# A nanobody against a TerB family protein

A phenylalanine lay at the heart of this site, with a methionine nearby and charged side chains around them. It belonged to the target, a TerB family tellurite resistance protein from Gammaproteobacteria. The binder was a 113-residue nanobody (VHH). All structures and binding outcomes here were computed, not measured.

Target sequence: MTEKEYAIHMIRWINKLGLPDIEPAKRAFFMAKSFWKEGNTENFEAIKNELWLWVDNNGGPRITSERDMVIVRMIMCVASEDVTEVRDMGFFEDLLVSLGFSYDEAYEGTE

Starting nanobody: EVQLVESGGGVVQPGGSLRLSCVASRITVSDSVMAWYRQTPGNQRDWLATIFTRGNTKYADSVKGRFTVSRDNAKNTVYLQMNSLRPEDTALYYCRDMYGPYWGQGTLVTVSS

Modelled complex:
Amino acid sequence: MTEKEYAIHMIRWINKLGLPDIEPAKRAFFMAKSFWKEGNTENFEAIKNELWLWVDNNGGPRITSERDMVIVRMIMCVASEDVTEVRDMGFFEDLLVSLGFSYDEAYEGTE
Amino acid sequence: EVQLVESGGGVVQPGGSLRLSCVASRITVSDSVMAWYRQTPGNQRDWLATIFTRGNTKYADSVKGRFTVSRDNAKNTVYLQMNSLRPEDTALYYCRDMYGPYWGQGTLVTVSS
């Protein structure tokens, strides 16, 4: 997959899972769609810092049994100007597995 | 606060081997997704290898077959075994906890004849 195709793939997954009722996560996701789908310029630095603050205040990043926490971290994967690292590493797919999807389901269409 | 301390860097001849260590505190490495990166002057940090909570691993194409990531849960340590080293592997090497914004300070690897 190209970088843009992979970013759109992640956006589709997040849409399917549903946005959590968390304001900075919703804003980060809209910024990601603006950048990847509409071609607009976005600066993700401030919103990613807000999301890390939220994560730290809500039990920390290692609570993988909490659906909303996992989805926030999935949003952070696509709220970036560069997704090649996430794609090559498979970190987004690992987050999907944390939600209970199989490896086959998580990697479907990424090959 | 989370701390990651890399060690094991040094000077080695081309074709040589090194093993890097990343000792973590205030996190458990087996409950995290841990990654190795490297950086040359004037460039962005490059992802090299990841070990996931389940123990599965992924590698960048540039190092696949030469580098191996592993961990010792009793020592709360992640390793990078680097074999068949080349001059282009010269860099500052970092470990990273992917569940947080936590990086180590790096360990320098120099590959030169």

Numbering ran sequentially along each chain, not by an antibody scheme. In the starting model, binder V33, M98 and Y99 gathered around that phenylalanine, target F91, while binder W47, T50 and M98 met target M89. Salt bridges tied CDR3 to target E85 and R62, and CDR2 to target D94. Each design made one substitution in the best sequence so far, the incumbent.

## CDR3 and target E85

R96S shortened a CDR3 arginine that had formed a salt bridge with target E85. After this substitution, the binder showed a large predicted loss in affinity relative to the incumbent. The variant could not be placed reliably on the target. Serine has neither the reach nor the charge of arginine, so losing the ion pair was the likely cause.

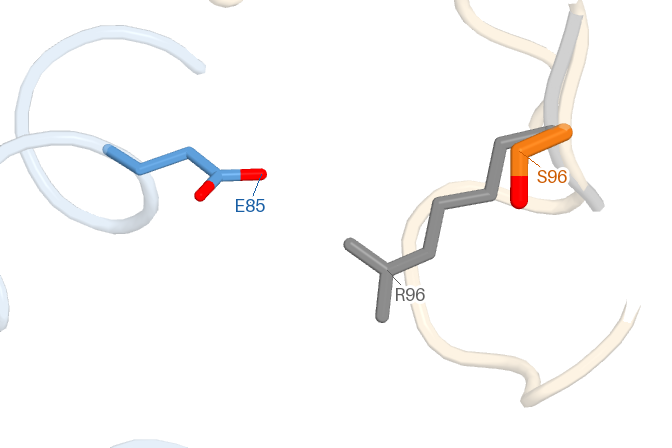
R96S overlaid on the earlier pose near target E85, with the old side chain gray, the new one orange and target residues blue. These views use one predicted model apiece and draw its polar contacts as dashes; the discussion ignores those that don't recur across predictions.

## The CDR2 edge

T53M put methionine in place of a CDR2 threonine that had no consistent contact with the target. Against the incumbent, modelled binding was much weaker, and no dependable arrangement of the complex emerged. The contacts did not explain this, although the short, branched threonine may have supported the shape of the loop.

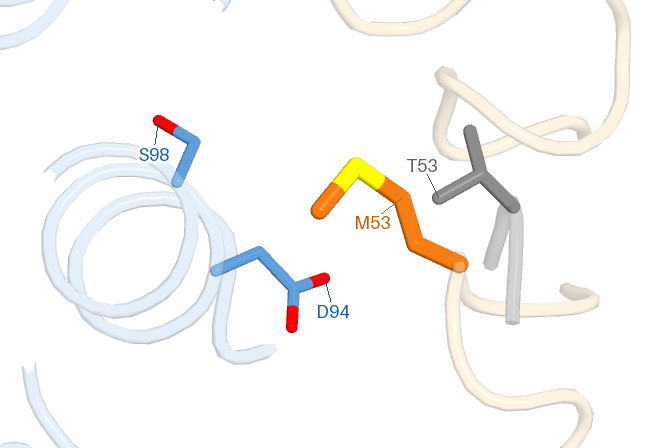
Binder T53M beside target D94 and S98.

N56F introduced an aromatic ring where a CDR2 asparagine had only grazed target Y103. Next to the incumbent, this variant was predicted to bind worse. Its position on the target was uncertain, so there was no evidence that the rings stacked. A small polar residue perhaps suited this edge better.

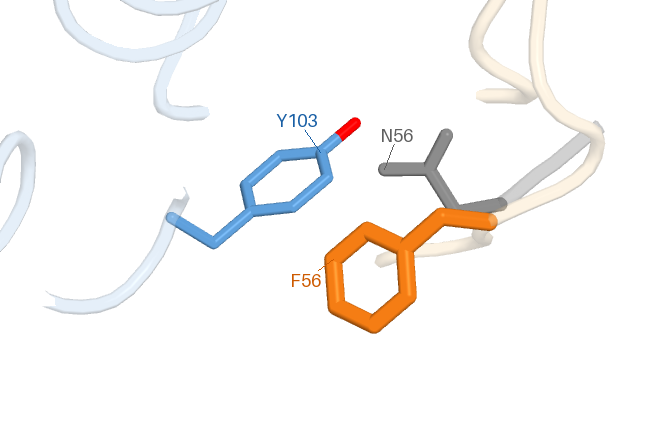
Binder N56F with target Y103.

## The loops facing target W52 and R62

P101L replaced the CDR3 proline that had rested against target W52. With leucine there, the predicted interaction was severely undermined, and the model settled on no trustworthy pose. Leucine often packs well against tryptophan, but this spot may have been unsuited to a larger hydrophobic group.

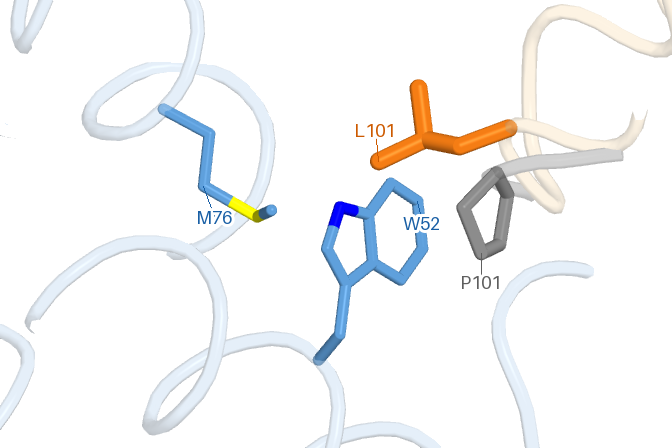
Binder P101L overlaid on the earlier pose, with target W52 and M76.

D31Y exchanged a CDR1 aspartate, in slight contact with target R62, for tyrosine. Per the model, binding moved sharply downward from the incumbent, with no clear placement of the nanobody. The aspartate may have offered a useful negative charge near the arginine, or the ring may have been too bulky.

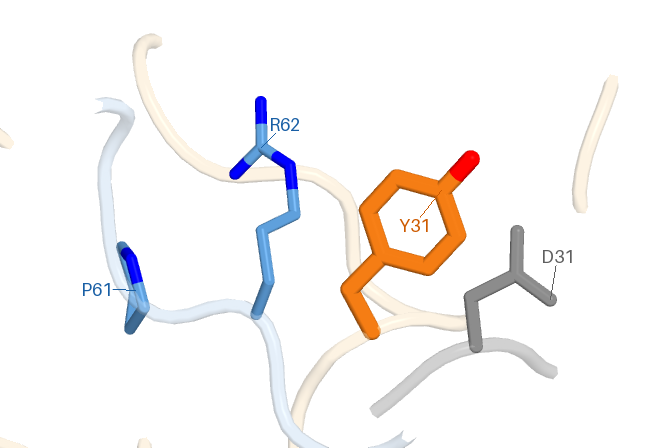
Binder D31Y near target P61 and R62.

P101D placed an aspartate at the CDR3 position where proline had met target W52. For this variant, predicted affinity rose, and it replaced the starting sequence as the incumbent. The aspartate still lay against W52, and the backbones of binder M98 and Y99 gained hydrogen bonds to target R73, while binder T50 lost its packing with target M89. A small polar residue plausibly let CDR3 settle toward R73. Removing proline was not sufficient, since leucine had done that too.

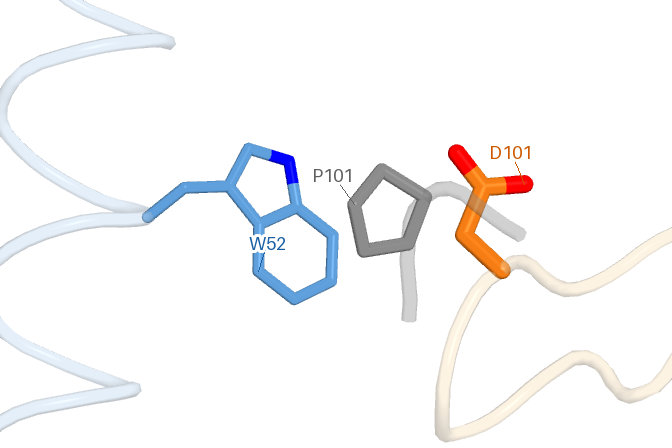
Binder P101D against target W52.

## CDR2 and target Y103

R54L removed the charge from a CDR2 arginine that, in the new incumbent, leaned on target Y103. After the substitution, the binder showed a loss in computed affinity. Leucine still touched Y103, so that contact alone did not account for the result. The positive charge may have mattered near target D94, the arginine's salt-bridge partner in the starting model.

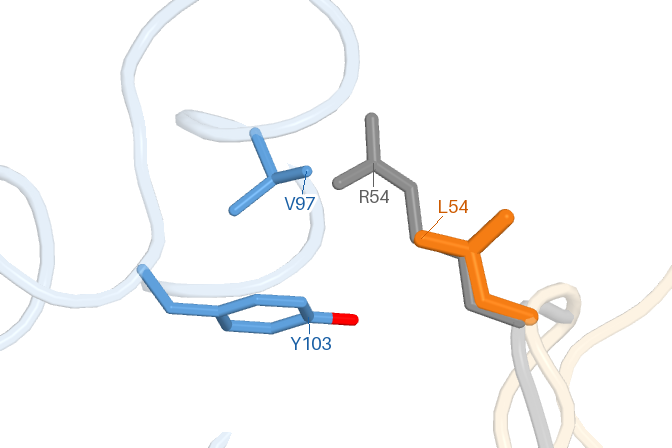
Binder R54L with target V97 and Y103.

## CDR3 and the patch around target M89

D101Y set a tyrosine where the CDR3 aspartate had contacted target W52. Compared with the incumbent, predicted binding was far weaker. Tyrosine also packed against W52, and binder T50 regained target M89, so the contacts gave no obvious explanation. Together with the leucine result, this suggested that position 101 disfavored large, mostly hydrophobic side chains.

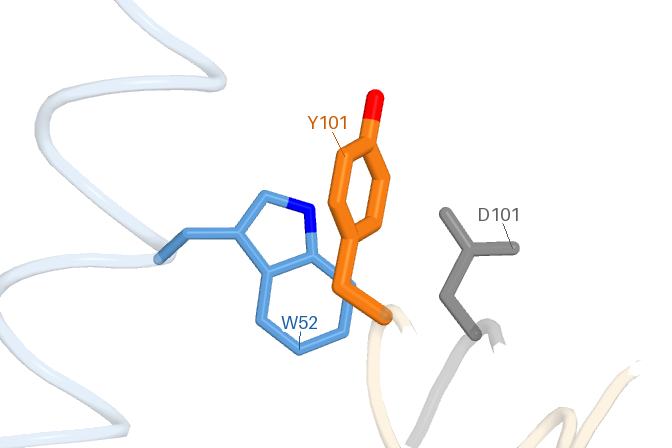
Binder D101Y beside target W52.

D97N neutralized the CDR3 aspartate that had paired with target R62. The variant was expected to bind much worse than the incumbent, and its docking was unresolved. Because asparagine keeps nearly the size and shape of aspartate, this design pointed fairly directly to a need for the negative charge.

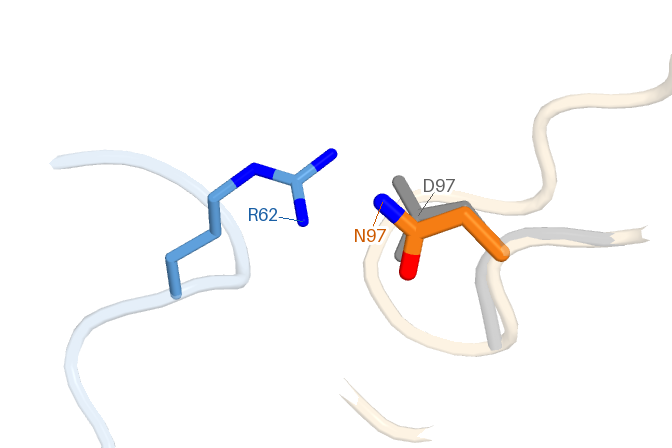
Binder D97N overlaid on the earlier pose, with target R62.

M98E brought a carboxylate to a CDR3 position where methionine had nestled against target M89 and F91, its backbone hydrogen-bonded to target R73. The substitution greatly undermined the modelled interaction and left no credible pose. Burying a charge among nonpolar side chains means stripping away its water, a cost that probably went unrepaid here.

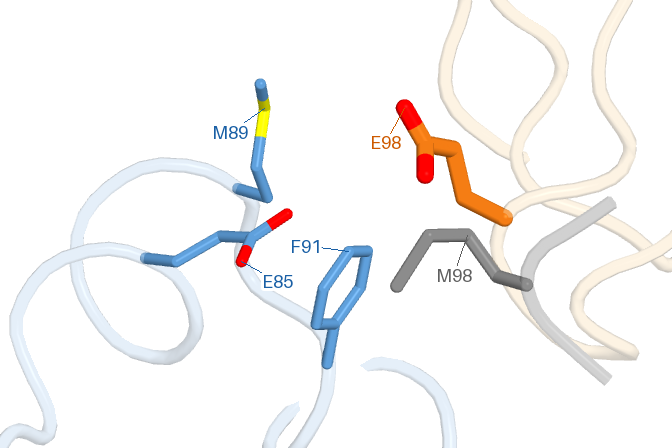
Binder M98E among target E85, M89 and F91.

K58I changed a CDR2 lysine that had lain along target M89 and hydrogen-bonded to the backbone of target D88. In the model, binding moved steeply downward relative to the incumbent, and the geometry of the complex became uncertain. Lysine offers a flexible hydrocarbon stem with a hydrogen-bonding tip, and the shorter, branched isoleucine presumably could not do both jobs.

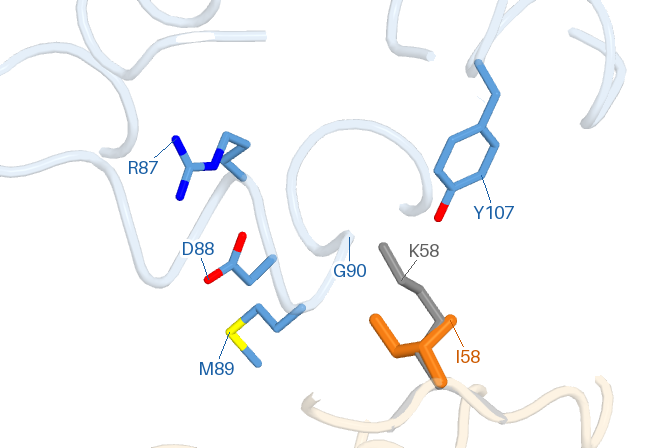
Binder K58I overlaid on the earlier pose, near target R87, D88, M89, G90 and Y107.

## CDR3 along the target's R62 loop

G100P constrained a CDR3 glycine that had brushed target P61 and R62. Predicted affinity fell far below that of the incumbent, and no reliable complex was obtained. With so little direct contact at stake, the likelier cause lay in the backbone, since proline forbids many conformations open to glycine.

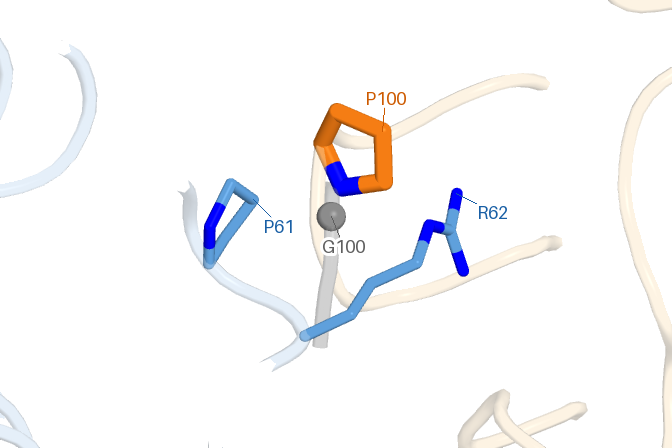
Binder G100P next to target P61 and R62.

G100S gave the same glycine, at the fringe of target P61 and R62, a small polar side chain. After this substitution, the binder showed a predicted loss in affinity, though less than with proline. Serine only skimmed target W52, P61 and R62, and binder S32 gained a hydrogen bond to R62. Both results fitted a turn that relied on glycine's flexibility.

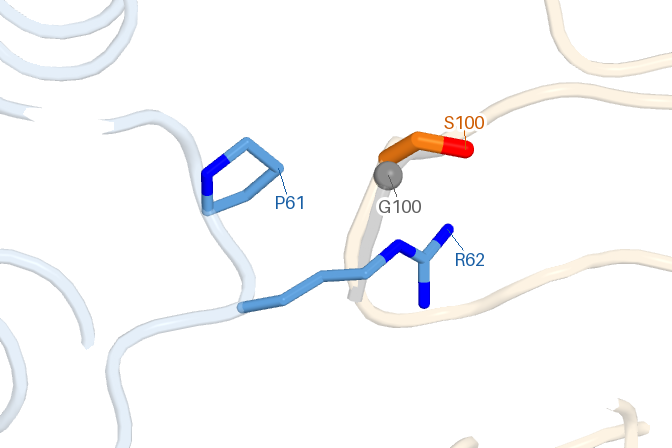
Binder G100S with target P61 and R62.

Y99L replaced a CDR3 tyrosine that had packed against target R62, T64 and F91, with hydrogen bonds to target D94 and, through its backbone, R73. Against the incumbent, modelled binding was stronger, and Y99L was carried forward with P101D. Leucine kept T64, F91 and the backbone bond, but gave up R62 and D94.

Elsewhere, binder S32 gained a hydrogen bond to target R62 and binder T50 returned to target M89, while binder F52 left target G90 and binder K58 lost its bond to target D88. A compact hydrophobic side chain may have fitted beside F91 well enough to outweigh those losses.

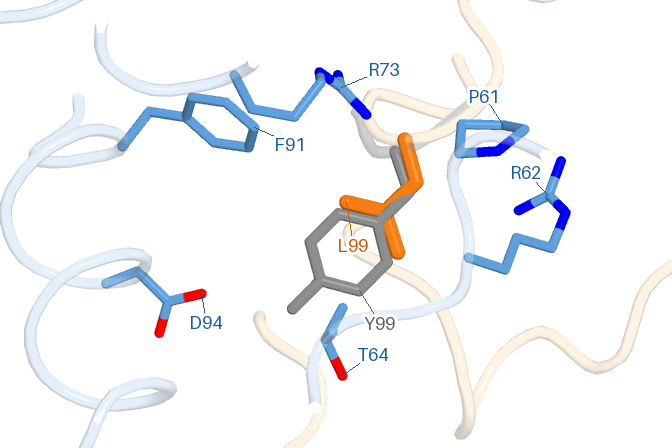
Binder Y99L amid target P61, R62, T64, R73, F91 and D94.

## CDR1 and CDR2 around target F91 and D94

V33F enlarged the CDR1 valine that had sat against target F91. Next to the incumbent, this variant was predicted to bind far worse. The ring reached target T64, F91 and D94, and binder K58 gained bonds to target D94 and the M89 backbone. However, binder I27 lost target R62, binder W47 lost target D88, and binder S32 traded its hydrogen bond to R62 for packing. The extra bulk seemed to have shifted the nanobody into a poorer fit.

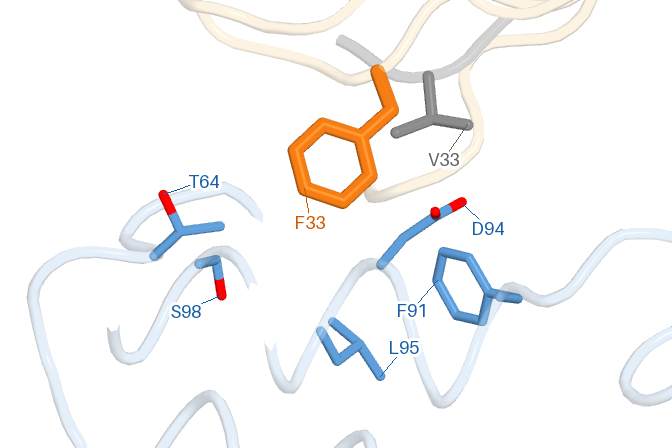
Binder V33F with target T64, F91, D94, L95 and S98.

F52P substituted proline for the CDR2 phenylalanine that had covered target M89 and D94. The computed interaction was heavily undermined. Proline scarcely reached D94, binder T50 lost target M89, and binder N56 lost a hydrogen bond to target Y103. Proline probably left a gap and may also have distorted the loop.

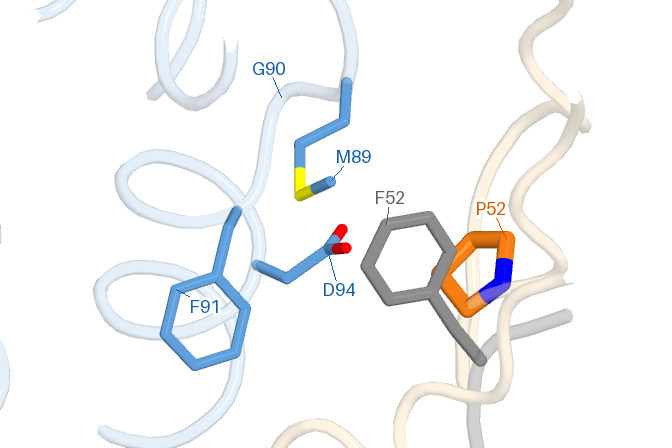
Binder F52P near target M89, G90, F91 and D94.

F52L exchanged that same ring over target M89 and D94 for a branched aliphatic side chain. Per the model, binding moved upward, and this design became the incumbent. Leucine packed against target G90, D94 and Y103. Binder V33 gained contact with D94, binder T50 hydrogen-bonded to the M89 backbone, and the backbone of binder T53 bonded to D94. Hydrogen bonds from binder S32 to target R62 and binder N56 to target Y103 disappeared. Leucine plausibly let CDR2 sit closer while filling space that proline could not.

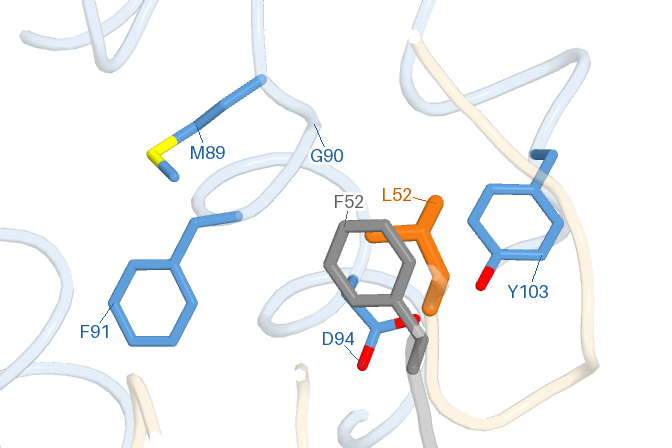
Binder F52L near target M89, G90, F91, D94 and Y103.

## CDR1 beside target R62

S32M lengthened a CDR1 serine that had made only glancing contact with target R62. For this variant, predicted affinity fell sharply relative to the incumbent. Methionine touched R62 just as lightly, so the contacts left the loss unexplained. Crowding within CDR1 was one possibility.

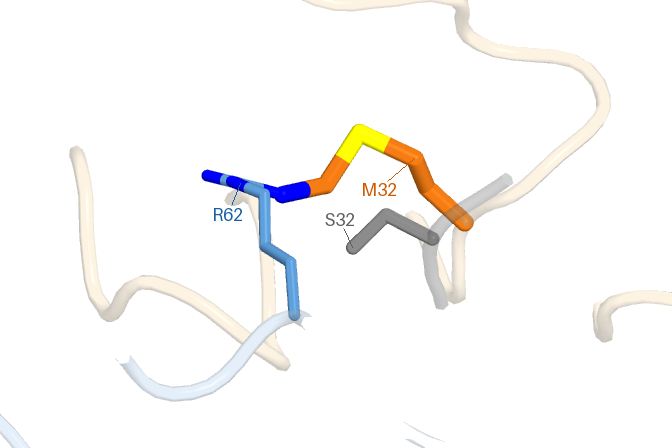
Binder S32M beside target R62.

## The whole interface

The best design combined P101D, Y99L and F52L. It was predicted to bind far better than the starting nanobody, and its interface was modelled with confidence.

Final nanobody: EVQLVESGGGVVQPGGSLRLSCVASRITVSDSVMAWYRQTPGNQRDWLATILTRGNTKYADSVKGRFTVSRDNAKNTVYLQMNSLRPEDTALYYCRDMLGDYWGQGTLVTVSS

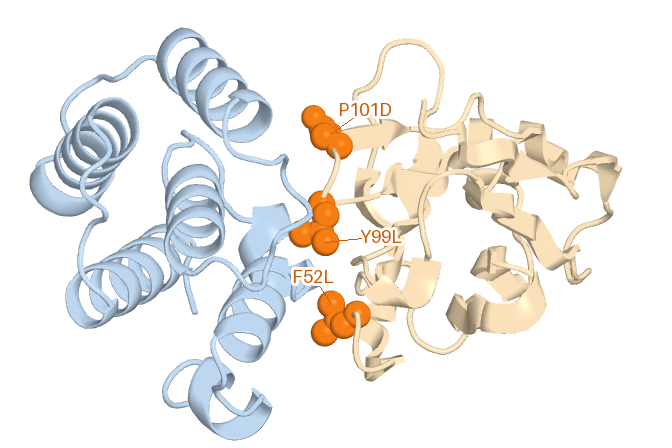
The final complex, with the target pale blue, the binder pale orange, and binder L52, L99 and D101 as orange spheres.

The predictions favored moderately sized hydrophobic side chains at the center: binder V33, M98 and L99 around target F91, and binder L52 against target G90, D94 and Y103. Around these they favored complementary charges, with binder R96 facing target E85 and binder D97 facing target R62. They also preferred long basic residues at binder positions 54 and 58, glycine at 100, and aspartate at 101 beside target W52. Backbone hydrogen bonds joined CDR3 to target R73 and CDR2 to target D94. Binder I27, Y37, W47 and T50 contributed contacts but were never varied.

The changes to avoid, by the same predictions, were neutralizing the CDR3 salt bridges, placing an acidic residue at binder position 98, introducing proline at 52 or 100, and adding hydrophobic bulk at 31, 32, 33, 53, 56 or 101. In these models, the target favored a compact nonpolar center with matched charges and small polar residues around it.